The surface this nanobody covers on its target, an OmpA-like domain-containing protein from Burkholderiaceae, is a set of strands bordered by loops and a short stretch of helix. It mixes small polar side chains and charged groups with a few hydrophobic patches.

Target sequence: MHKYLTPLLLALSNSSFACTASENFDIYFPANSSTVPNAEIVRLTNWIIDQQITYANHTTDEATLVSGHAEEAEHQASKLARSRLEAGRTLLEQLGFLRGTVKTSARVYSHGDVDNGRRVEISFEPDCPNKCCTGK

Starting nanobody: QVQLVESGGGLVQPGGSLRLSCAASGFKVDNRWMYWVRQAPGKGPEWLSHMSADIDYKKYTDSVKGRFTISRDNAKNTLYLQMNSLKPDDTAVYYCVAREHGPGGRLYWGQGTQVTVSS

Here is the predicted structure of the unmutated complex.
Amino acid sequence: MHKYLTPLLLALSNSSFACTASENFDIYFPANSSTVPNAEIVRLTNWIIDQQITYANHTTDEATLVSGHAEEAEHQASKLARSRLEAGRTLLEQLGFLRGTVKTSARVYSHGDVDNGRRVEISFEPDCPNKCCTGK
Amino acid sequence: QVQLVESGGGLVQPGGSLRLSCAASGFKVDNRWMYWVRQAPGKGPEWLSHMSADIDYKKYTDSVKGRFTISRDNAKNTLYLQMNSLKPDDTAVYYCVAREHGPGGRLYWGQGTQVTVSS
């Protein structure tokens, strides 16, 4: 097992860049709604748990970004983007995810600018040496 | 079809400057998290800098902070990396990367552009 897996892992590492410097999550909303669906609450909770396990030995003193988004065709899109931001931020606070500085924004997308502009985007950067935390 | 094409690499003397470009198609550069990553010979990938999908949030790894600047031009749908005060240790293939939304989001990689810093 070890001898055969080692060359395979090296080849995959060399040909794929498997991690990013930041972690991202999108909460999706139905059209014209700022209510977080129950299925999305479950998805977010599982993601938060996975982040806490993965980065248990690292600090996250950098800012957490929370962005509310709406599509131009949605009713009162600017207000909707801000309402989604607030709903997402409140949920993150209730789940104990927000710790240090929180930076927020709200944005409306024109047709064709994104695949799905009905979302809240959450981003943070783990405090890891030279990127790509492995939890070690 | 998502495509990223890097350009602007080359040979430069220590202390010199280069500006890398990443022309994107199939998506808008201000709608994705965008990254610059380099890989030097015999080393793992180093994630240098990124920009959020929203305006004016930029981050840098310590090895390039103060020397490199990430930016984008939404009208040209292009990401940039301005590299100043280049050192031999900056020699690497430089990649532009875009991330789809969501956890485990698919990464789209460019072909890479070689930067060589040598006397």

Nothing here is measured: every structure and outcome comes from computational prediction. At the start, binder W33 lies against target L65 and S123, CDR2 reaches toward target E62 and S67, and CDR3 runs past target N24 and D26. Each variant is built on and compared with the incumbent, the best design so far, and its substitutions carry forward only if it takes that place.

Binder W33 also hydrogen-bonds to target E121 and S123. Does W33N weaken or strengthen the grip?

Result: Neither, the predicted grip is essentially unchanged, and the incumbent stays. N33 keeps the bond to E121 as the binder shifts. New contacts, including one from binder I55 to target T104, may offset the lost ring.

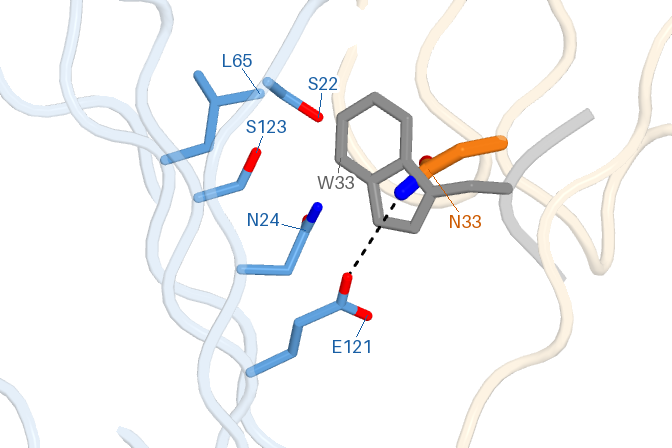
W33N is shown with the old side chain in gray, the new in orange, and target residues including L65, E121 and S123 in blue. In every panel, a dashed line is a polar contact in that particular model; the text counts only contacts that most of the models share.

Binder D54 hydrogen-bonds to target S67, the G102 backbone bonds to target D26, and P103 rests on target F25. How would D54S, G102S and P103I change the interaction?

Result: They would weaken it, the model predicts. No reliable placement emerges, so contacts cannot explain the loss, though replacing both glycine and proline may reshape CDR3.

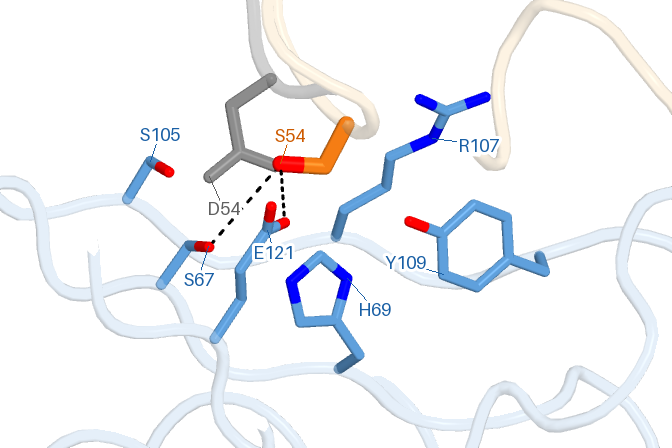
D54S is shown near target S67, H69 and E121.

Binder S52 grazes target L65, D54 bonds to target S67, and L107 leans on target T20. Do S52Y, D54S and L107Y make the binder stick better?

Result: No, predicted binding is worse, and the binder's position is uncertain. Either tyrosine might be too bulky, but this variant cannot tell us which.

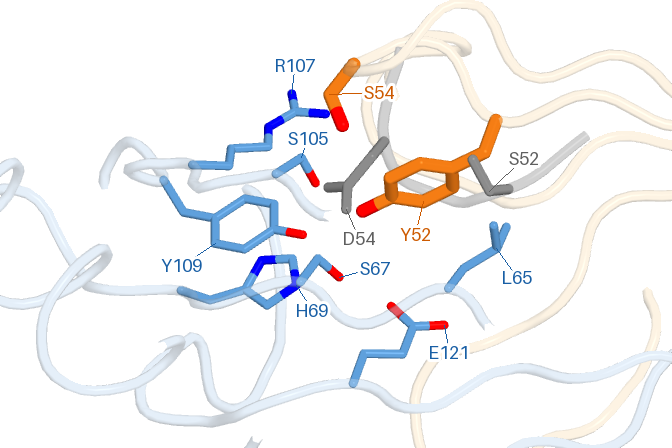
D54S and S52Y are shown with target L65, S67 and E121.

Binder D30 forms a salt bridge with target R107, while D54 and G102 bond to target S67 and D26. Would you expect D30G, D54E and G102P to help engagement?

Result: No, they are expected to hinder it. The complex is too uncertain to inspect, but glycine cannot form a salt bridge and proline restricts the backbone, and either could matter.

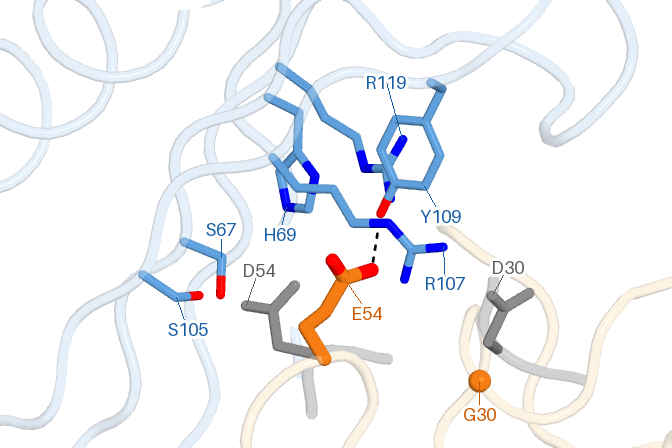
D54E and D30G are shown with target S67, H69 and R107.

Binder Y35 touches target T20 and hydrogen-bonds to S22, P103 meets target F25, and L107 also meets T20. Are Y35F, P103D and L107V likely to make the binder stickier?

Result: No, it is predicted to be less sticky, with no dependable placement. The missing hydroxyl, the added charge or the shortened side chain could each contribute.

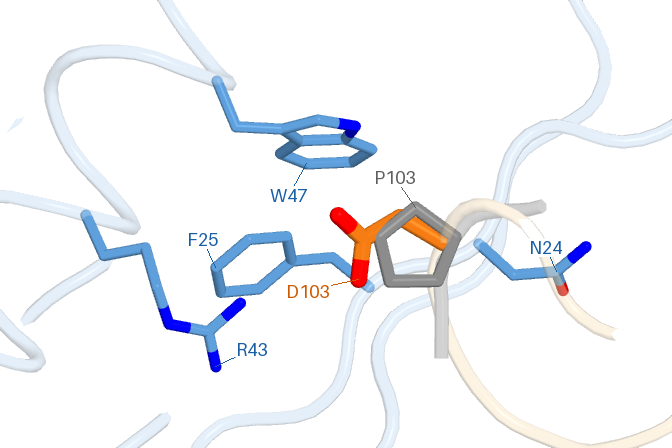
P103D is shown near target N24, F25 and R43.

Binder Y57 covers target A63, L65 and K103, A53 brushes target E121, and Y35 contacts target T20 and S22. Do Y35Q, A53Q and Y57V tend to improve or spoil binding?

Result: They spoil predicted binding. The model settles on no clear arrangement, perhaps because both aromatic rings are gone.

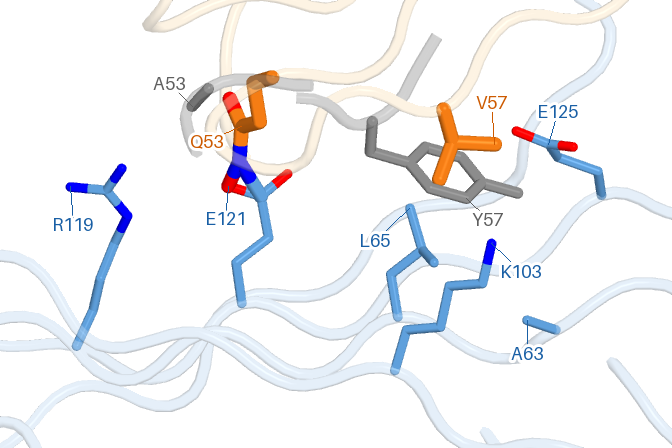
Y57V and A53Q are shown with target A63, L65, K103 and E121.

Binder D54 still bonds to target S67, and L107 lies against target T20. Do D54S and L107Y alone weaken or strengthen the grip?

Result: Neither, the modelled grip is about the same, so the pair is not kept. Y107 adds a hydrogen bond to T20, while S54 only skims its neighbours. The earlier variant that also carried S52Y fares worse, which points to that tyrosine as the burden.

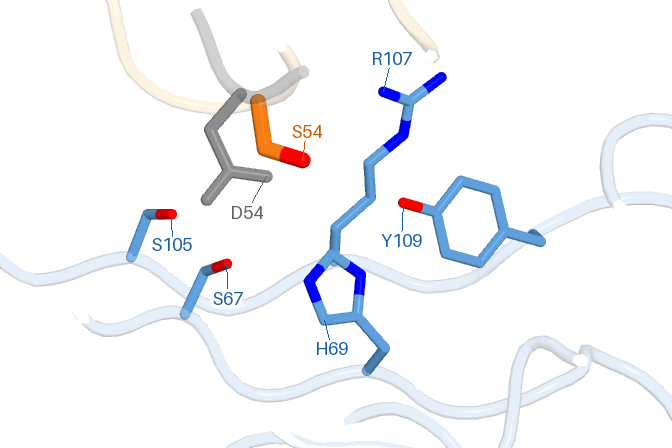
D54S is shown beside target S67, H69 and S105.

Binder R99 rests against target N24. How would R99E, with D54S again replacing the partner of target S67, change the interaction?

Result: They would strengthen the predicted interaction, and this variant becomes the incumbent. S54 hydrogen-bonds to target H69 and E121, E99 to target N24, and binder N31 to target Y109 and R119. A neutral hydroxyl plausibly suits the acidic E121 better than aspartate does, but D54S brings no gain alongside L107Y, so the credit belongs to the pair.

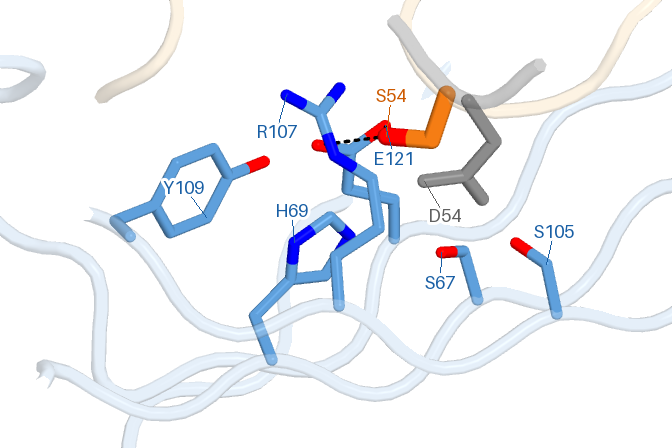
D54S is shown with target S67, H69 and E121.

Binder Y35 sits on target T20, S52 grazes target L65, and R106 has no lasting partner. Do Y35Q, S52E and R106E make the binder stick better?

Result: No, computed binding is far worse, with no trustworthy placement. Losing the ring or adding negative charge near an already acidic surface may be responsible.

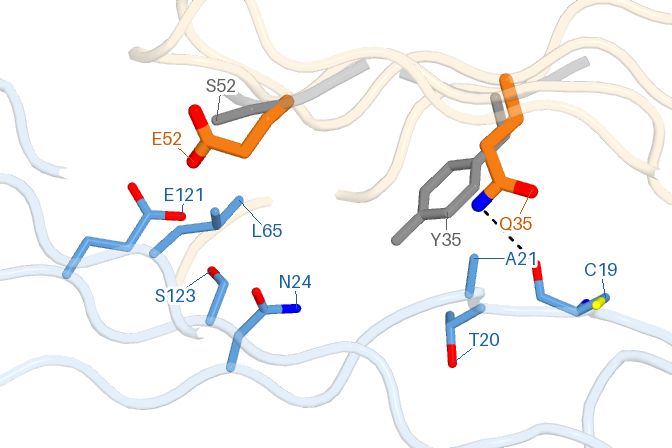
Y35Q and S52E are shown with target T20, L65 and E121.

Binder K59 forms salt bridges with target E62 and E125. Would you expect K59V to help engagement?

Result: Yes, it is predicted to help, and K59V joins the incumbent. Valine nestles against both glutamates, binder Y35 gains a hydrogen bond to target N24, and binder H50 and Y57 reach target S22 and E62, respectively. Exposed salt bridges often contribute little, and a compact side chain may let its neighbours settle closer.

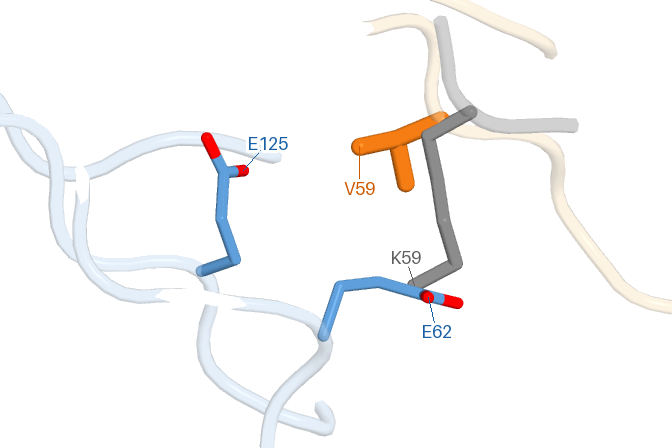
K59V is shown with target E62 and E125.

Binder S52 lightly contacts target L65, and the G102 backbone now bonds to target D26 and Y28. Are S52Y and G102S likely to make the binder stickier?

Result: No, it is predicted to be far less sticky. Y52 meets L65 and bonds to target E121, but the binder shifts, and position 102 loses its backbone bonds. The bonds from binder N31 to target R119 and binder Y35 to target N24 also break, so local gains seem to cost the wider fit.

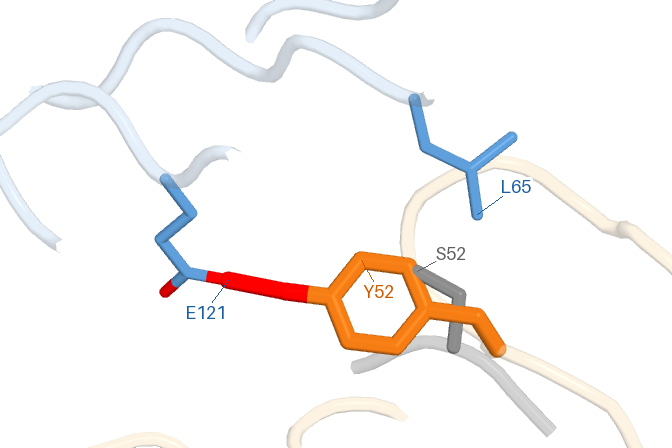
S52Y is shown beside target L65 and E121.

Binder I55 lies against target L65, S67 and T104, with S52 just reaching L65. Do S52Y and I55V tend to improve or spoil binding?

Result: They spoil predicted binding badly. V55 keeps L65 and T104, and Y52 bonds to target E121, but the binder shifts and loses the same N31 and Y35 bonds. The repetition suggests that the shared tyrosine displaces it.

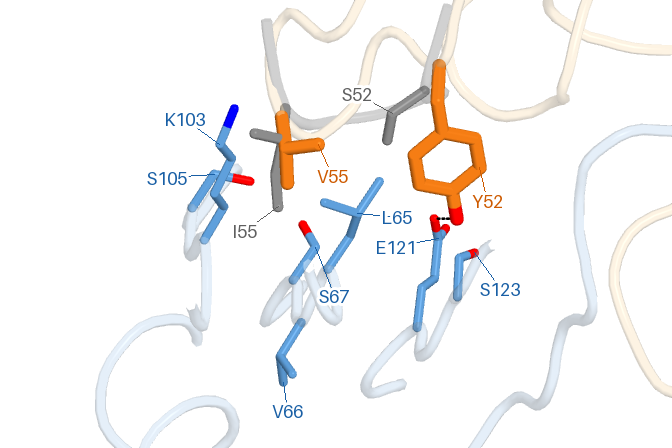
I55V and S52Y are shown with target L65, S67, S105 and E121.

Binder G102 bonds through its backbone to target D26 and Y28, and P103 brushes Y28. Do G102S and P103I weaken or strengthen the grip?

Result: They greatly weaken the modelled grip. The binder moves, leaving S102 and I103 in only glancing contact with target Y28 and R43. The loop may need glycine's flexibility, proline's rigidity or both.

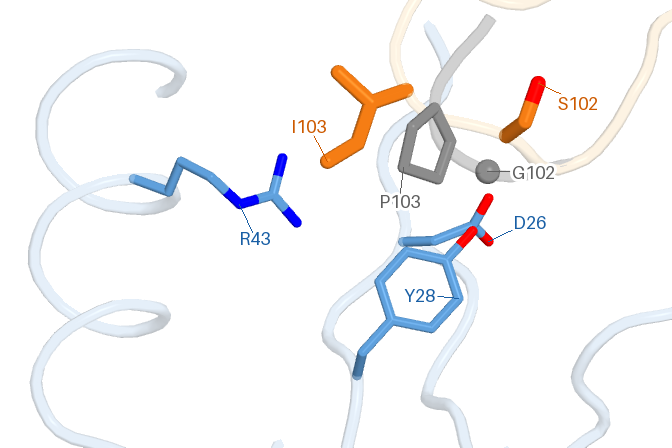
G102S and P103I are shown with target D26, Y28 and R43.

With binder S52 near target L65, and G102 and P103 by target Y28, how would combining S52Y, G102S and P103I change the interaction?

Result: It would weaken sharply, according to the prediction. Y52 bonds to target S67 and E121 in a shifted complex, but S102 scarcely reaches target D26 and I103 has no stable partner. The new bonds apparently cannot repay the losses.

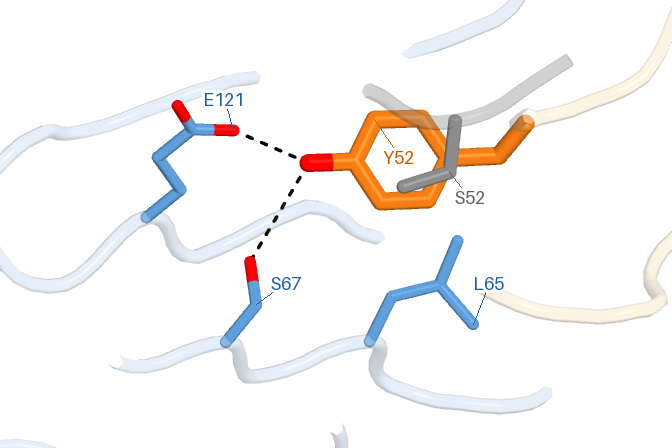
S52Y is shown with target L65, S67 and E121.

Binder A53 skims target R107 and E121, while G105 and R106 make no persistent contact. Do A53S, G105P and R106T make the binder stick better?

Result: Yes, predicted binding improves, and all three enter the incumbent. S53 hydrogen-bonds to E121, P105 grazes target A18, and T106 remains unengaged. The new hydroxyl or a stiffer CDR3 could explain the gain, but no substitution is isolated.

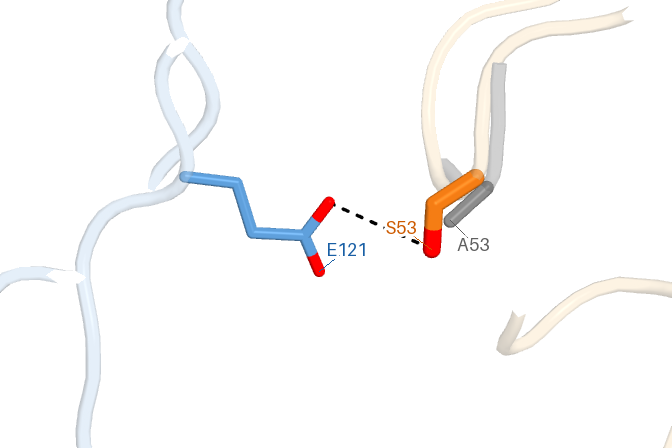
A53S is shown beside target E121.

Binder H101 hydrogen-bonds to target D26 and R119 and presses against E121. Would you expect H101Y to help engagement?

Result: No, it is expected to hinder engagement severely. Y101 keeps only R119, and as the binder shifts, its W33 loses bonds to target N24 and S123. Histidine's smaller ring, able to donate and accept hydrogen bonds at separate nitrogens, probably fits this charged cluster better.

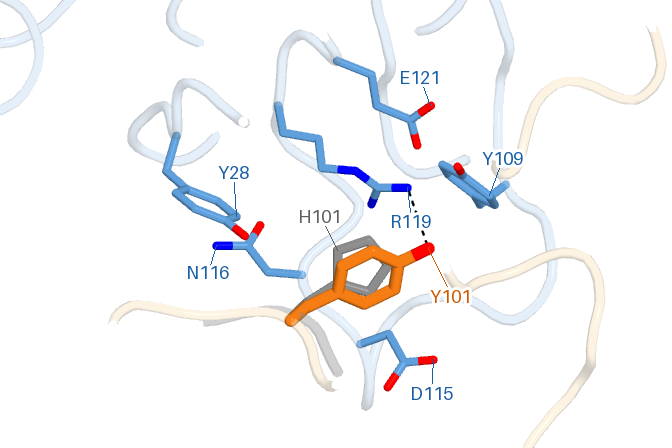
H101Y is shown near target Y28, R119 and E121, with the old binder laid onto the new pose.

Binder I55 contacts target L65, S67 and T104, G102 now only brushes target D26 and Y28, and P103 has no regular partner. Are I55V, G102S and P103I likely to make the binder stickier?

Result: No, it is predicted to be much less sticky and cannot be placed reliably. G102 and P103 may shape the loop even when they touch little, although I55V could contribute.

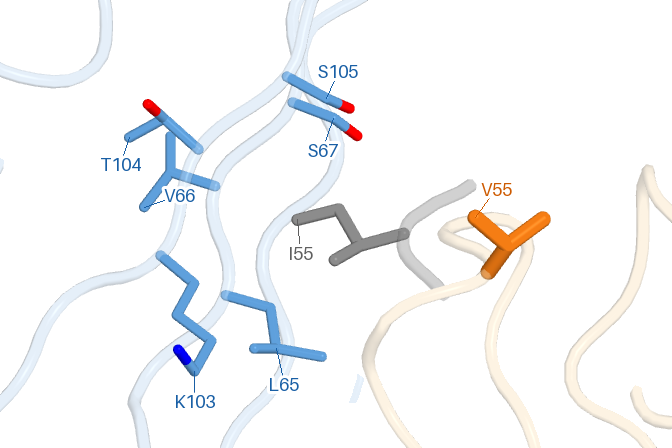
I55V is shown near target L65, S67 and T104, with the variant laid onto the earlier design's pose.

Binder S52 and G102 make only faint contacts, the first with target L65 and the second with target D26 and Y28, while P103 stays unengaged. Do S52Y, G102S and P103I tend to improve or spoil this incumbent's binding?

Result: They again spoil predicted binding heavily. There is no credible complex to examine, but crowding at position 52 and a distorted CDR3 remain plausible causes.

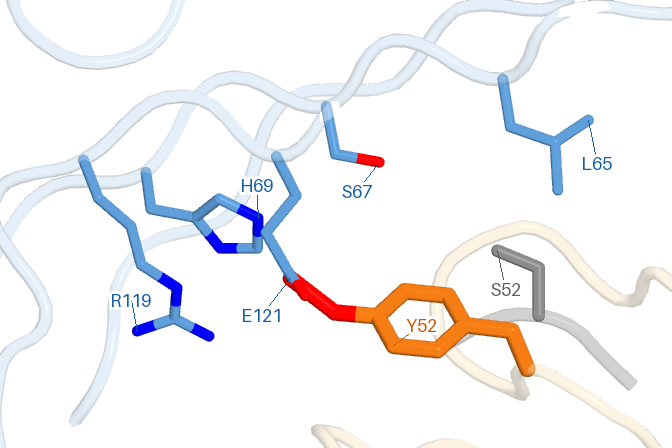
S52Y is shown with target L65, S67, H69 and E121.

The best design overall carries A53S, D54S, K59V, R99E, G105P and R106T. Its interface is confidently modelled, and its predicted binding is far better than that of the starting nanobody.

Final sequence: QVQLVESGGGLVQPGGSLRLSCAASGFKVDNRWMYWVRQAPGKGPEWLSHMSSSIDYKVYTDSVKGRFTISRDNAKNTLYLQMNSLKPDDTAVYYCVAEEHGPGPTLYWGQGTQVTVSS

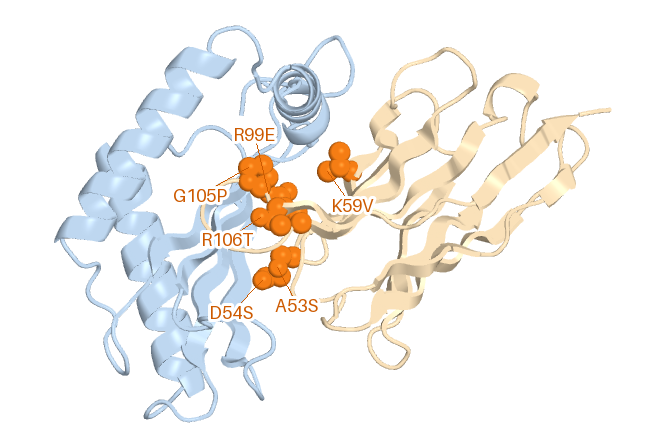
The whole final complex shows the target in pale blue, the binder in pale orange, and side chains that differ from the start as orange spheres.

The predictions favor a binder that meets target E121 with small hydrogen-bond donors, serines at 53 and 54, and keeps histidine at 101 between target D26 and R119. They favor compact valine at 59 against target E62 and E125, and glutamate at 99 facing target N24. Of the retained substitutions, only K59V is tested alone, so the others are best adopted in their groups.

Around these positions, binder I55 and Y57 cover target L65, binder Y35, W47 and L107 supply packing around target T20, and binder D30 and R32 pair with the opposite charges of target R107 and D113. Binder W33 bonds to target N24 and S123, though asparagine is tolerated there in the starting design. The predictions argue against tyrosine at 52 or 101, and against combinations that replace Y35, G102 or P103. On this surface they reward new contacts that leave the binder's overall placement intact.